The site on the archaeal large ribosomal subunit protein uL30 is rich in lysine and arginine, and beside them runs a loop of histidine, proline, alanine and glycines. A binder has to complement long, flexible, positively charged side chains while also fitting a stretch that offers small nonpolar surfaces and backbone.

Target sequence: MAKKAGQAAAVVAADVPATGASAPAPEHAKDANDVLLVAIRIRGDVKKNIDIKKTMGLLRLHHKHHAALVRASPAINGMLFKCKDTIAYGVIDKETLVALLKKKAKLTGRRVLDEASLKNLTGHASYEALADALLKGEVKYHELHKQIVPIFRLHPARGGFDKGIKVSYQQGGVLGYQGSGINKLLARMI

The starting design is an acidic 87-residue minibinder that presents its strands and loops to the site: GEEYEIPSEVEFEEDDDGKLEVFIELLFEPIKDPKDEDEIDVYGEWKEDDLLEIYIYKNGKEIMVKTIKFPPDEDPNDLINIVISLL

A model of the two together, with the target as the first chain:
């Protein structure tokens, strides 16, 4: 006595492509390690705190709306935390990093870092290739070449901030660690 | 009125299309209580010849968008004074 049941069903394979999307950002800033961060100076001079001014200078954040790429480490994370009431920072993803490079990367003398100069000065043939190298930690942006300006000068965030610039990200504002949320802010400033 | 120190910075830049832009940072610092400051940021882009479109932000909130006649070769201090007069 045999029972036979079966019907071949067509299998529709849906591939989820591996993207260049960055790994999920750590929930807390102190847990970031060996990941590419962007730090954006949001507020101007903070009077009477020389230690914060010195730390901002070490991060190359001398002016409001400047951005710097830094690689998370205990020392860097401590410096960013010291400045948390003046900056916004978080884990940059590839899509936003490529846009940043295309729109805001500059050479000395106010020249644009175009693809020809990018290849000549860094050895990378495209912004995507440079972004991959930066994300992997193979190069540091501020060490690429003397002619490449080591920071990005950004537009003020388009539309402004509903809660202004004096409220932390955790409280619905802009200041401090944003994890992956920094990418939405940065996109409004490119 | 209240006495203020108003440190200012002006930067000129060209965007990726070659158009002139100006960025102005003003910090209104009361002399008696410097921590009670107002931060003013201005972004301007020349739309044609002498017509400068400016966006003014106070403490991160956009408070004004205006087009003014200001040739790009004029004294930047005159532009700063115009911005202050609009506030």
């Amino acid at each position: 006595m045999a029972k036979k049941a079966g019907q071949a069903a067509a299998v529709v394979a849906a591939d989820v492509p591996a993207t260049g999307a960055s790994a999920p950002a750590p929930e807390h800033a102190k847990d970031a390690n060996d990941v590419l961060l962007v730090a954006i100076r949001i507020r101007g001079d903070v009077k009477k705190n020389i230690d914060i001014k010195k730390t901002m200078g070490l991060l190359r954040l001398h002016h409001k709306h400047h951005a710097a790429l830094v690689r998370a480490s205990p020392a860097i994370n401590g410096m960013l935390f010291k400045c948390k009431d003046t900056i916004a920072y978080g884990v940059i993803d590839k899509e936003t990093l490529v846009a940043l490079l295309k729109k805001k990367a500059k050479l000395t003398g106010r020249r644009v870092l175009d693809e020809a100069s990018l290849k000549n000065l860094t050895g990378h043939a495209s912004y995507e290739a440079l972004a991959d190298a930066l994300l992997k930690g193979e190069v540091k942006y501020h060490e690429l070449h003397k002619q490449i300006v080591p920071i990005f000068r950004l537009h003020p965030a388009r539309g402004g901030f509903d809660k202004g610039i004096k409220v932390s990200y955790q409280q619905g504002g802009v200041l401090g660690y944003q994890g992956s949320g920094i990418n939405k802010l940065l996109a409004r400033m490119i | 009125g209240e006495e203020y120190e108003i440190p200012s910075e002006v930067e000129f830049e060209e965007d990726d299309d070659g158009k002139l832009e100006v960025f102005i940072e003003l910090l209104f610092e009361p002399i008696k209580d410097p921590k009670d400051e107002d931060e003013i940021d201005v972004y301007g882009e020349w739309k044609e010849d002498d017509l400068l479109e400016i966006y003014i932000y106070k403490n991160g909130k956009e408070i004004m968008v205006k087009t003014i006649k200001f040739p790009p070769d004029e004294d930047p201090n005159d532009l700063i004074n115009i911005v202050i007069s609009l506030l």

Every structure and effect on binding described here is a computed prediction, presumably a reasonable guess, and none has been measured. Each step is compared with the parent, the best design up to that point. Substituted positions are always the binder's, and the partners they touch are the target's.

## Step 1: positions 7, 43 and 57

The substitutions are proline 7 to lysine, tyrosine 43 to tryptophan and tyrosine 57 to phenylalanine. Pro7 has no lasting partner, Tyr43 rests on His155 and Pro156, and Tyr57 lies against Pro156 and Gly160.

Predicted binding is improved, and this becomes the parent. The new rings keep the same partners, while Lys7 makes no steady contact. A broader ring at 43 and a less polar one at 57 may suit the proline-containing loop, but their contributions cannot be separated.

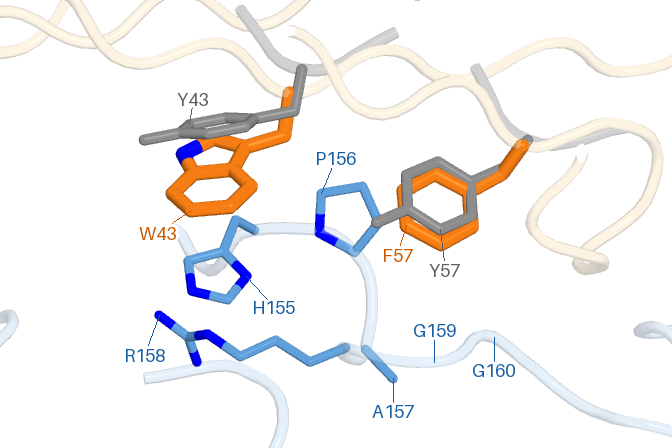
Tyrosine 43 to tryptophan and tyrosine 57 to phenylalanine beside target His155 to Gly160, with old side chains gray, new ones orange and target residues blue. The close-ups each come from a single predicted structure, whose polar contacts are dashed; the description keeps to bonds found in a majority of the models.

## Step 2: positions 37, 59 and 60

Three loop residues change: glutamate 37 to tryptophan, asparagine 59 to isoleucine and glycine 60 to phenylalanine. Glu37 touches Val46, while Asn59 and Gly60 form backbone-to-backbone hydrogen bonds with Ile165 and Phe161, respectively.

The set is predicted to be severely damaging, and no reliable pose emerges. Glycine allows backbone angles that phenylalanine disfavors, so a distorted turn is one plausible cause.

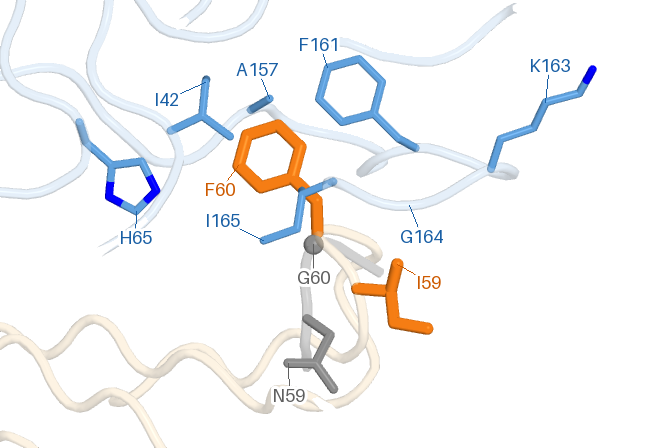
Asparagine 59 to isoleucine and glycine 60 to phenylalanine near target Phe161, Gly164 and Ile165.

## Step 3: positions 12 and 62

This step changes phenylalanine 12 to isoleucine and glutamate 62 to tyrosine. Phe12 has a backbone hydrogen bond with Arg110, and Glu62 lies against Gly159, hydrogen bonding to its backbone.

Affinity is expected to fall sharply, and the binder cannot be placed with confidence. Tyrosine may be unable to reproduce the carboxylate's bond to the loop, though Ile12 could also be responsible.

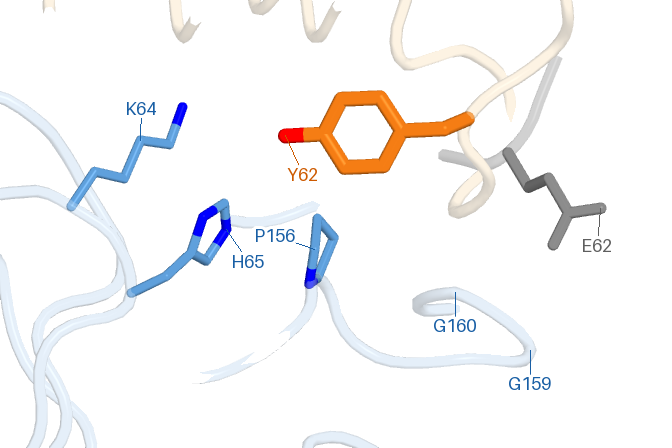
Glutamate 62 to tyrosine near target Pro156, Gly159 and Gly160.

## Step 4: positions 11 and 37

The substitutions are glutamate 11 to tryptophan and glutamate 37 to phenylalanine. In the parent, Glu11 forms a salt bridge with Arg153, and Glu37 touches Val46.

Predicted binding is essentially unchanged, so the parent stays. The pose shifts, with Trp11 lying against Arg153 and Phe37 against Arg43 and Asp45. Aromatic contact with arginine may compensate for the lost charge pairing.

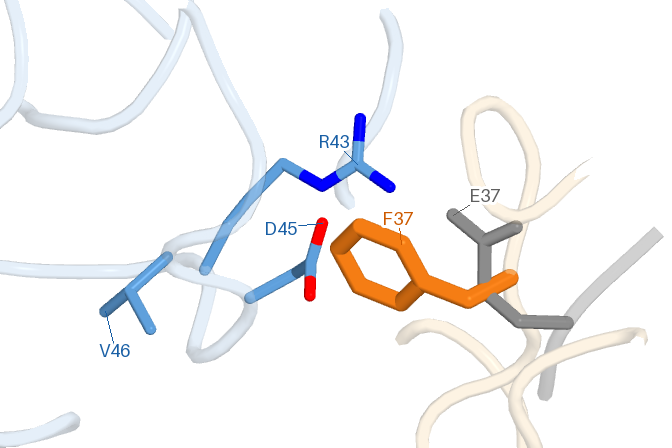
Glutamate 37 to phenylalanine beside target Arg43, Asp45 and Val46.

## Step 5: positions 11 and 23

Here the changes are glutamate 11 to arginine and phenylalanine 23 to tryptophan. Glu11 pairs with Arg153, and Phe23, on the second strand, rests on His155.

The pair is expected to reduce affinity and is dropped. Trp23 spreads across Leu154, His155 and Pro156, but Arg11 finds no stable partner. Since uncharged tryptophan was tolerated at 11, a positive charge near Arg153 is the likelier problem.

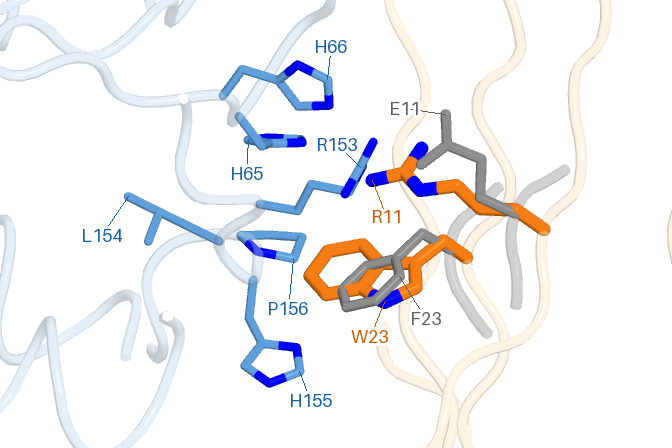
Glutamate 11 to arginine and phenylalanine 23 to tryptophan near target Arg153 to Pro156.

## Step 6: positions 16 and 23

This step takes aspartate 16 to proline and phenylalanine 23 to methionine. Asp16, in a loop, only grazes Lys102, Lys103 and Val112, while Phe23 contacts His155.

The combination is predicted to be tolerated, without gain, and the parent stays. Pro16 settles against Lys103 and Val112, and Met23 against His65 and Pro156. Position 23 apparently does not need a ring.

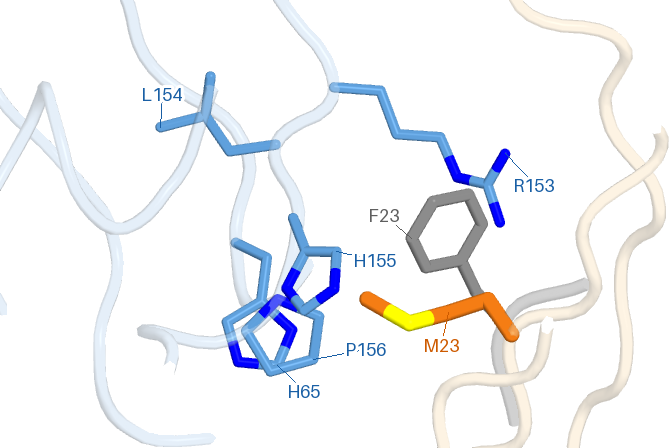
Phenylalanine 23 to methionine near target His65, His155 and Pro156.

## Step 7: positions 16, 25 and 76

The substitutions are aspartate 16 to glycine, glutamate 25 to serine and proline 76 to lysine. Asp16 skims the surface around Lys103, Glu25 lies against Lys64, and Pro76, in the binder's helix, has no regular partner.

Together they are expected to enhance affinity, and all three are carried forward. Gly16 makes a backbone-to-backbone hydrogen bond with Lys103, while Ser25 and Lys76 make no steady contact. The binder's Asp17 gains a salt bridge with Lys103, and its Glu11 gains one with Arg110. Glycine may let the loop approach more closely, although its effect is not isolated.

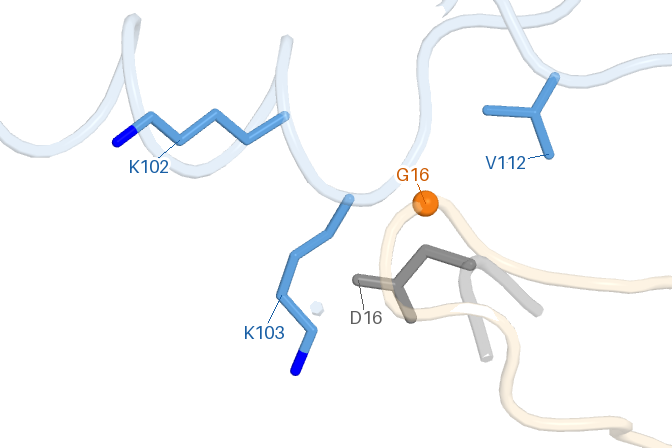
Aspartate 16 to glycine beside target Lys102, Lys103 and Val112.

## Step 8: positions 15, 16 and 61

Next come aspartate 15 to glutamate, glycine 16 to tryptophan and lysine 61 to glutamine. Asp15 brushes Lys103 and Val112, Gly16 bonds to the Lys103 backbone, and Lys61 rests on Gly164.

Predicted binding is greatly reduced, with no dependable pose. Tryptophan may be too bulky for a loop position that has accepted aspartate, proline and glycine, but the other substitutions remain suspects.

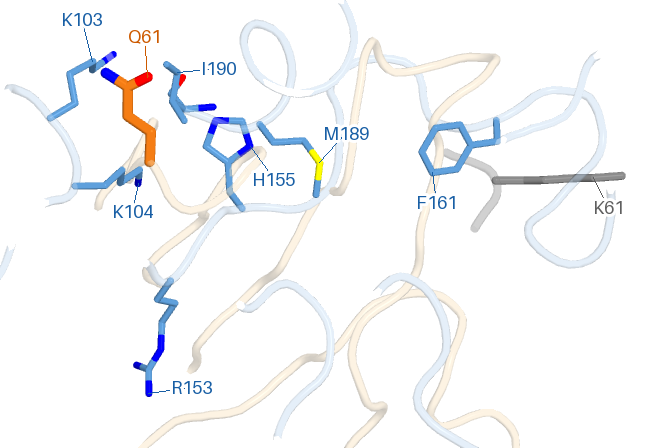
Lysine 61 to glutamine, overlaid on the parent's pose, with target residues including Arg153, His155 and Phe161.

## Step 9: positions 13 and 59

The changes are glutamate 13 to aspartate and asparagine 59 to aspartate. Glu13 forms salt bridges with Lys106 and Arg153, whereas Asn59 now has only marginal contact with Gly164 and Ile165.

A large loss of affinity is predicted. Asp59 gains a backbone bond with Ile165 and a salt bridge with Lys166. Asp13 keeps Lys106 but loses Arg153, and the binder's Glu11–Arg110 and Gly16–Lys103 links disappear. The shorter acid may lack the reach to hold the first strand in position.

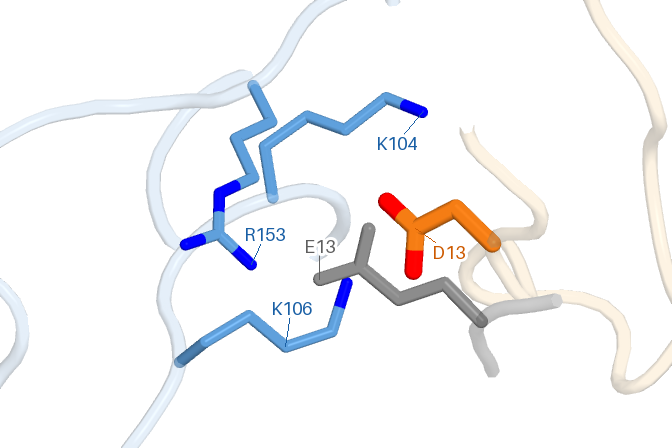
Glutamate 13 to aspartate near target Lys104, Lys106 and Arg153.

## Step 10: positions 13 and 61

This step changes glutamate 13 to valine and lysine 61 to leucine. Glu13 pairs with Lys106 and Arg153, and Lys61 touches Gly164.

Predicted binding is reduced, and the parent stays. Leu61 preserves the Gly164 contact, but Val13 hardly reaches either basic residue, and the binder's Glu11 loses Arg110. The missing carboxylate at 13 is the probable cause.

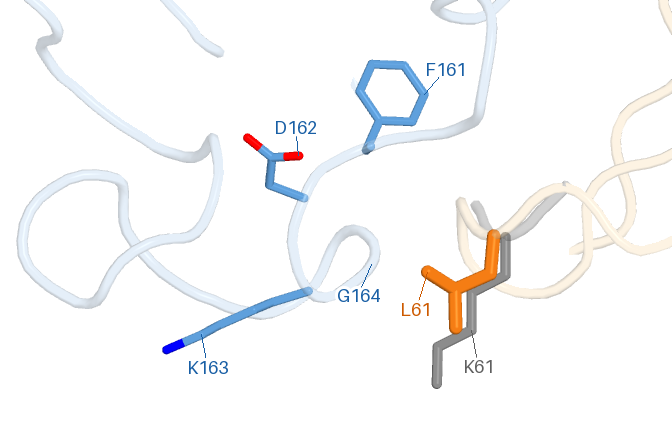
Lysine 61 to leucine beside target Phe161 to Gly164.

## Step 11: positions 13, 57 and 61

The substitutions are glutamate 13 to isoleucine, phenylalanine 57 to serine and lysine 61 to isoleucine. Glu13 engages Lys106 and Arg153, Phe57 covers Pro156, Ala157 and Gly160, and Lys61 meets Gly164.

The set is predicted to be damaging and is not kept. The pose moves, and of the new residues only Ile61 holds a steady contact, still with Gly164. Losing both the charge at 13 and the ring at 57 probably loosens separate parts of the interface.

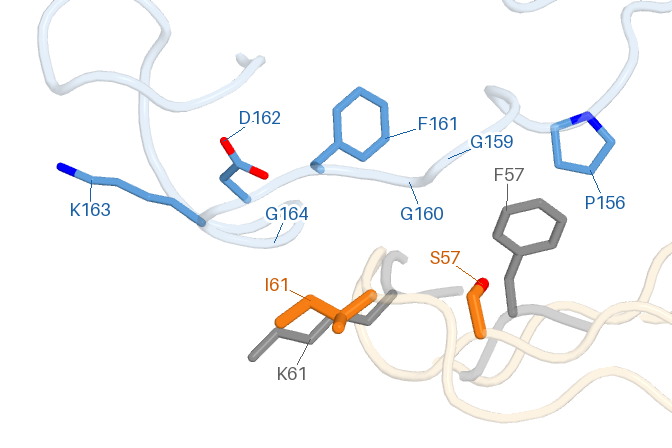
Phenylalanine 57 to serine and lysine 61 to isoleucine near target Pro156, Gly160 and Gly164.

## Step 12: positions 28 and 57

Both changes add a hydroxyl: phenylalanine 28 to tyrosine and phenylalanine 57 to tyrosine. Phe28 has no consistent target partner, while Phe57 sits on Pro156, Ala157 and Gly160.

Affinity is expected to drop steeply, and no trustworthy pose is found. The contacts do not explain this, since the starting design docked with Tyr57. Tyr28 might disturb the binder's own fold.

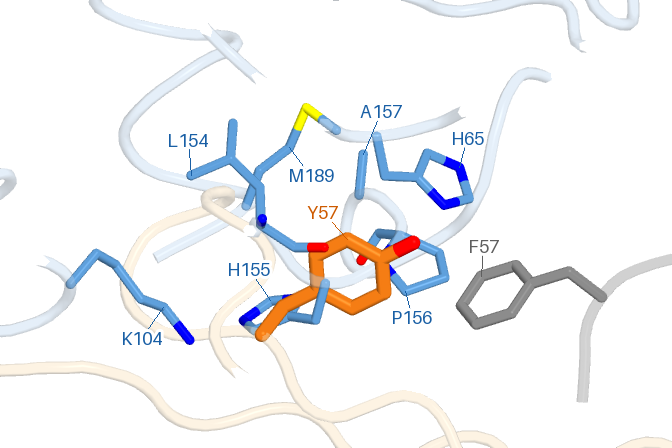
Phenylalanine 57 to tyrosine, overlaid on the parent's pose, with target residues including His155, Pro156 and Ala157.

## Step 13: positions 12 and 59

This step takes phenylalanine 12 to tyrosine and asparagine 59 to aspartate. Phe12 only brushes Arg110, and Asn59 is at the fringe of Gly164 and Ile165.

The pair is predicted to be advantageous and becomes the parent. Tyr12 makes a backbone hydrogen bond with Arg110, while Asp59 remains peripheral. The binder's Glu13 gives up Lys106 but keeps Arg153. Better seating of the first strand, or extra negative charge near a basic surface, could explain the gain. Asp59 appears in step 9 too, which points to Asp13 as the liability there.

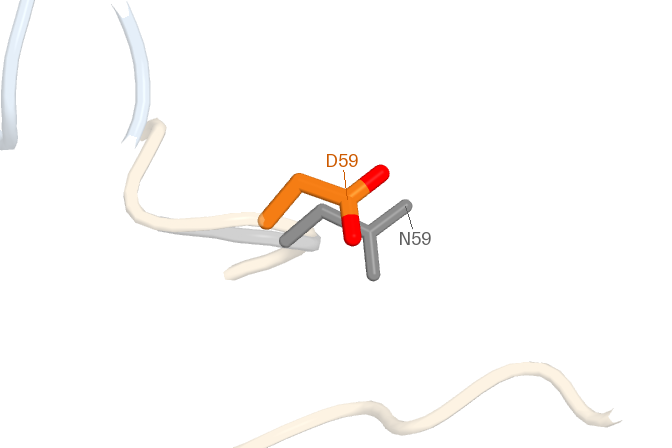
Asparagine 59 to aspartate, with no target residue near enough to be drawn.

## Step 14: positions 43, 55 and 59

The substitutions are tryptophan 43 to glutamate, tyrosine 55 to serine and aspartate 59 to serine. Trp43 covers His155, Pro156 and Arg158, Tyr55 leans on Arg158 and hydrogen bonds to it, and Asp59 grazes Gly164 and Ile165.

Predicted binding is much reduced. Glu43 still touches His155 and Pro156 and adds a hydrogen bond to His155, while Ser59 stays peripheral. Neither Glu43 nor Ser55 holds Arg158, suggesting that this arginine is better served by broad aromatic surfaces than by another nearby acid.

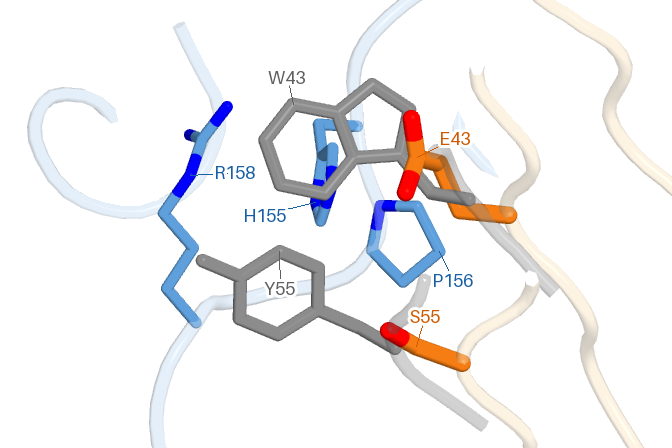
Tryptophan 43 to glutamate and tyrosine 55 to serine beside target His155, Pro156 and Arg158.

## Step 15: positions 12 and 13

The changes are tyrosine 12 to phenylalanine and glutamate 13 to lysine. Tyr12 has its backbone bond with Arg110, and Glu13 its salt bridge with Arg153.

The pair is predicted to be highly damaging, leaving no credible pose. Earlier parents docked with Phe12, so the likely cause is the charge reversal near Arg153 and Lys106.

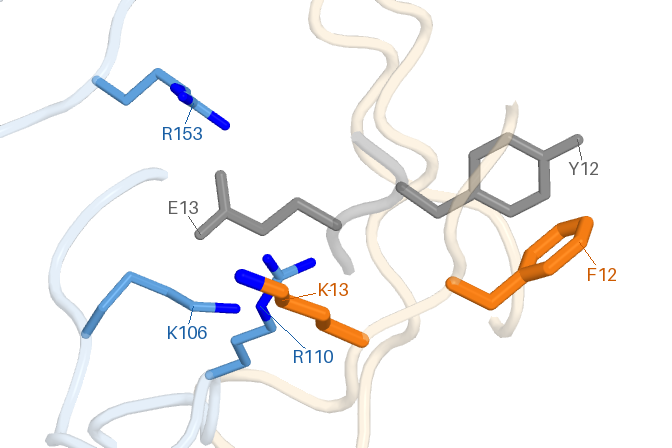
Tyrosine 12 to phenylalanine and glutamate 13 to lysine, overlaid on the parent's pose, with target Lys106, Arg110 and Arg153.

## What the predictions favor

The best design is the step 13 variant, which carries Lys7, Tyr12, Gly16, Ser25, Trp43, Phe57, Asp59 and Lys76. Its modelled interface is confident, and its predicted binding is greatly improved over the start.

Final sequence: GEEYEIKSEVEYEEDGDGKLEVFISLLFEPIKDPKDEDEIDVWGEWKEDDLLEIYIFKDGKEIMVKTIKFPPDEDKNDLINIVISLL

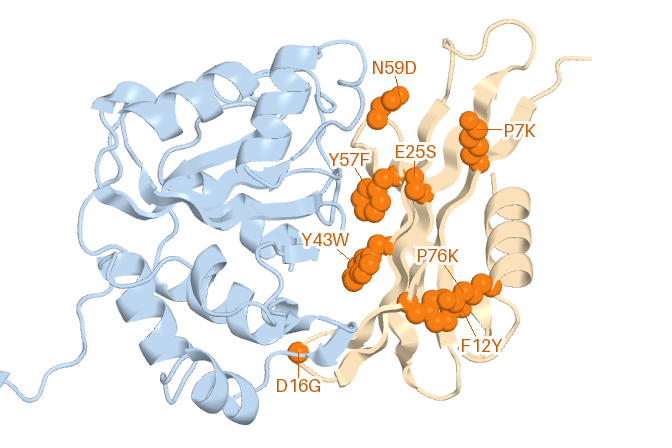
The final complex, with the target pale blue, the binder pale orange and side chains that differ from the start as orange spheres.

The predictions favor a binder with an acidic first strand. Its Glu11 pairs with the target's Arg110 and Arg153, and its Glu13 with Arg153. Every variant replacing Glu13 fares worse, always alongside other substitutions, whereas position 11 can accept tryptophan. The binder's Glu21, Glu37, Glu39 and Asp41 complement the target's Lys104, Lys47 and Lys64.

Against the target's His155 to Arg158, the models favor aromatic cover from the binder's Trp43, Tyr55 and Phe57, with phenylalanine or methionine at 23. Backbone hydrogen bonds also carry the interface, joining binder Tyr12, Glu14, Gly16 and Gly60 to target Arg110, Lys106, Lys103 and Phe161, respectively, while binder Glu62 holds the backbone of target Gly159.

The predictions argue against positive charge at binder positions 11 and 13, a shorter or nonpolar residue at 13, and small or acidic replacements for the rings at 43, 55 and 57. More tentatively, they disfavor bulky rings at 16, 60 and 62.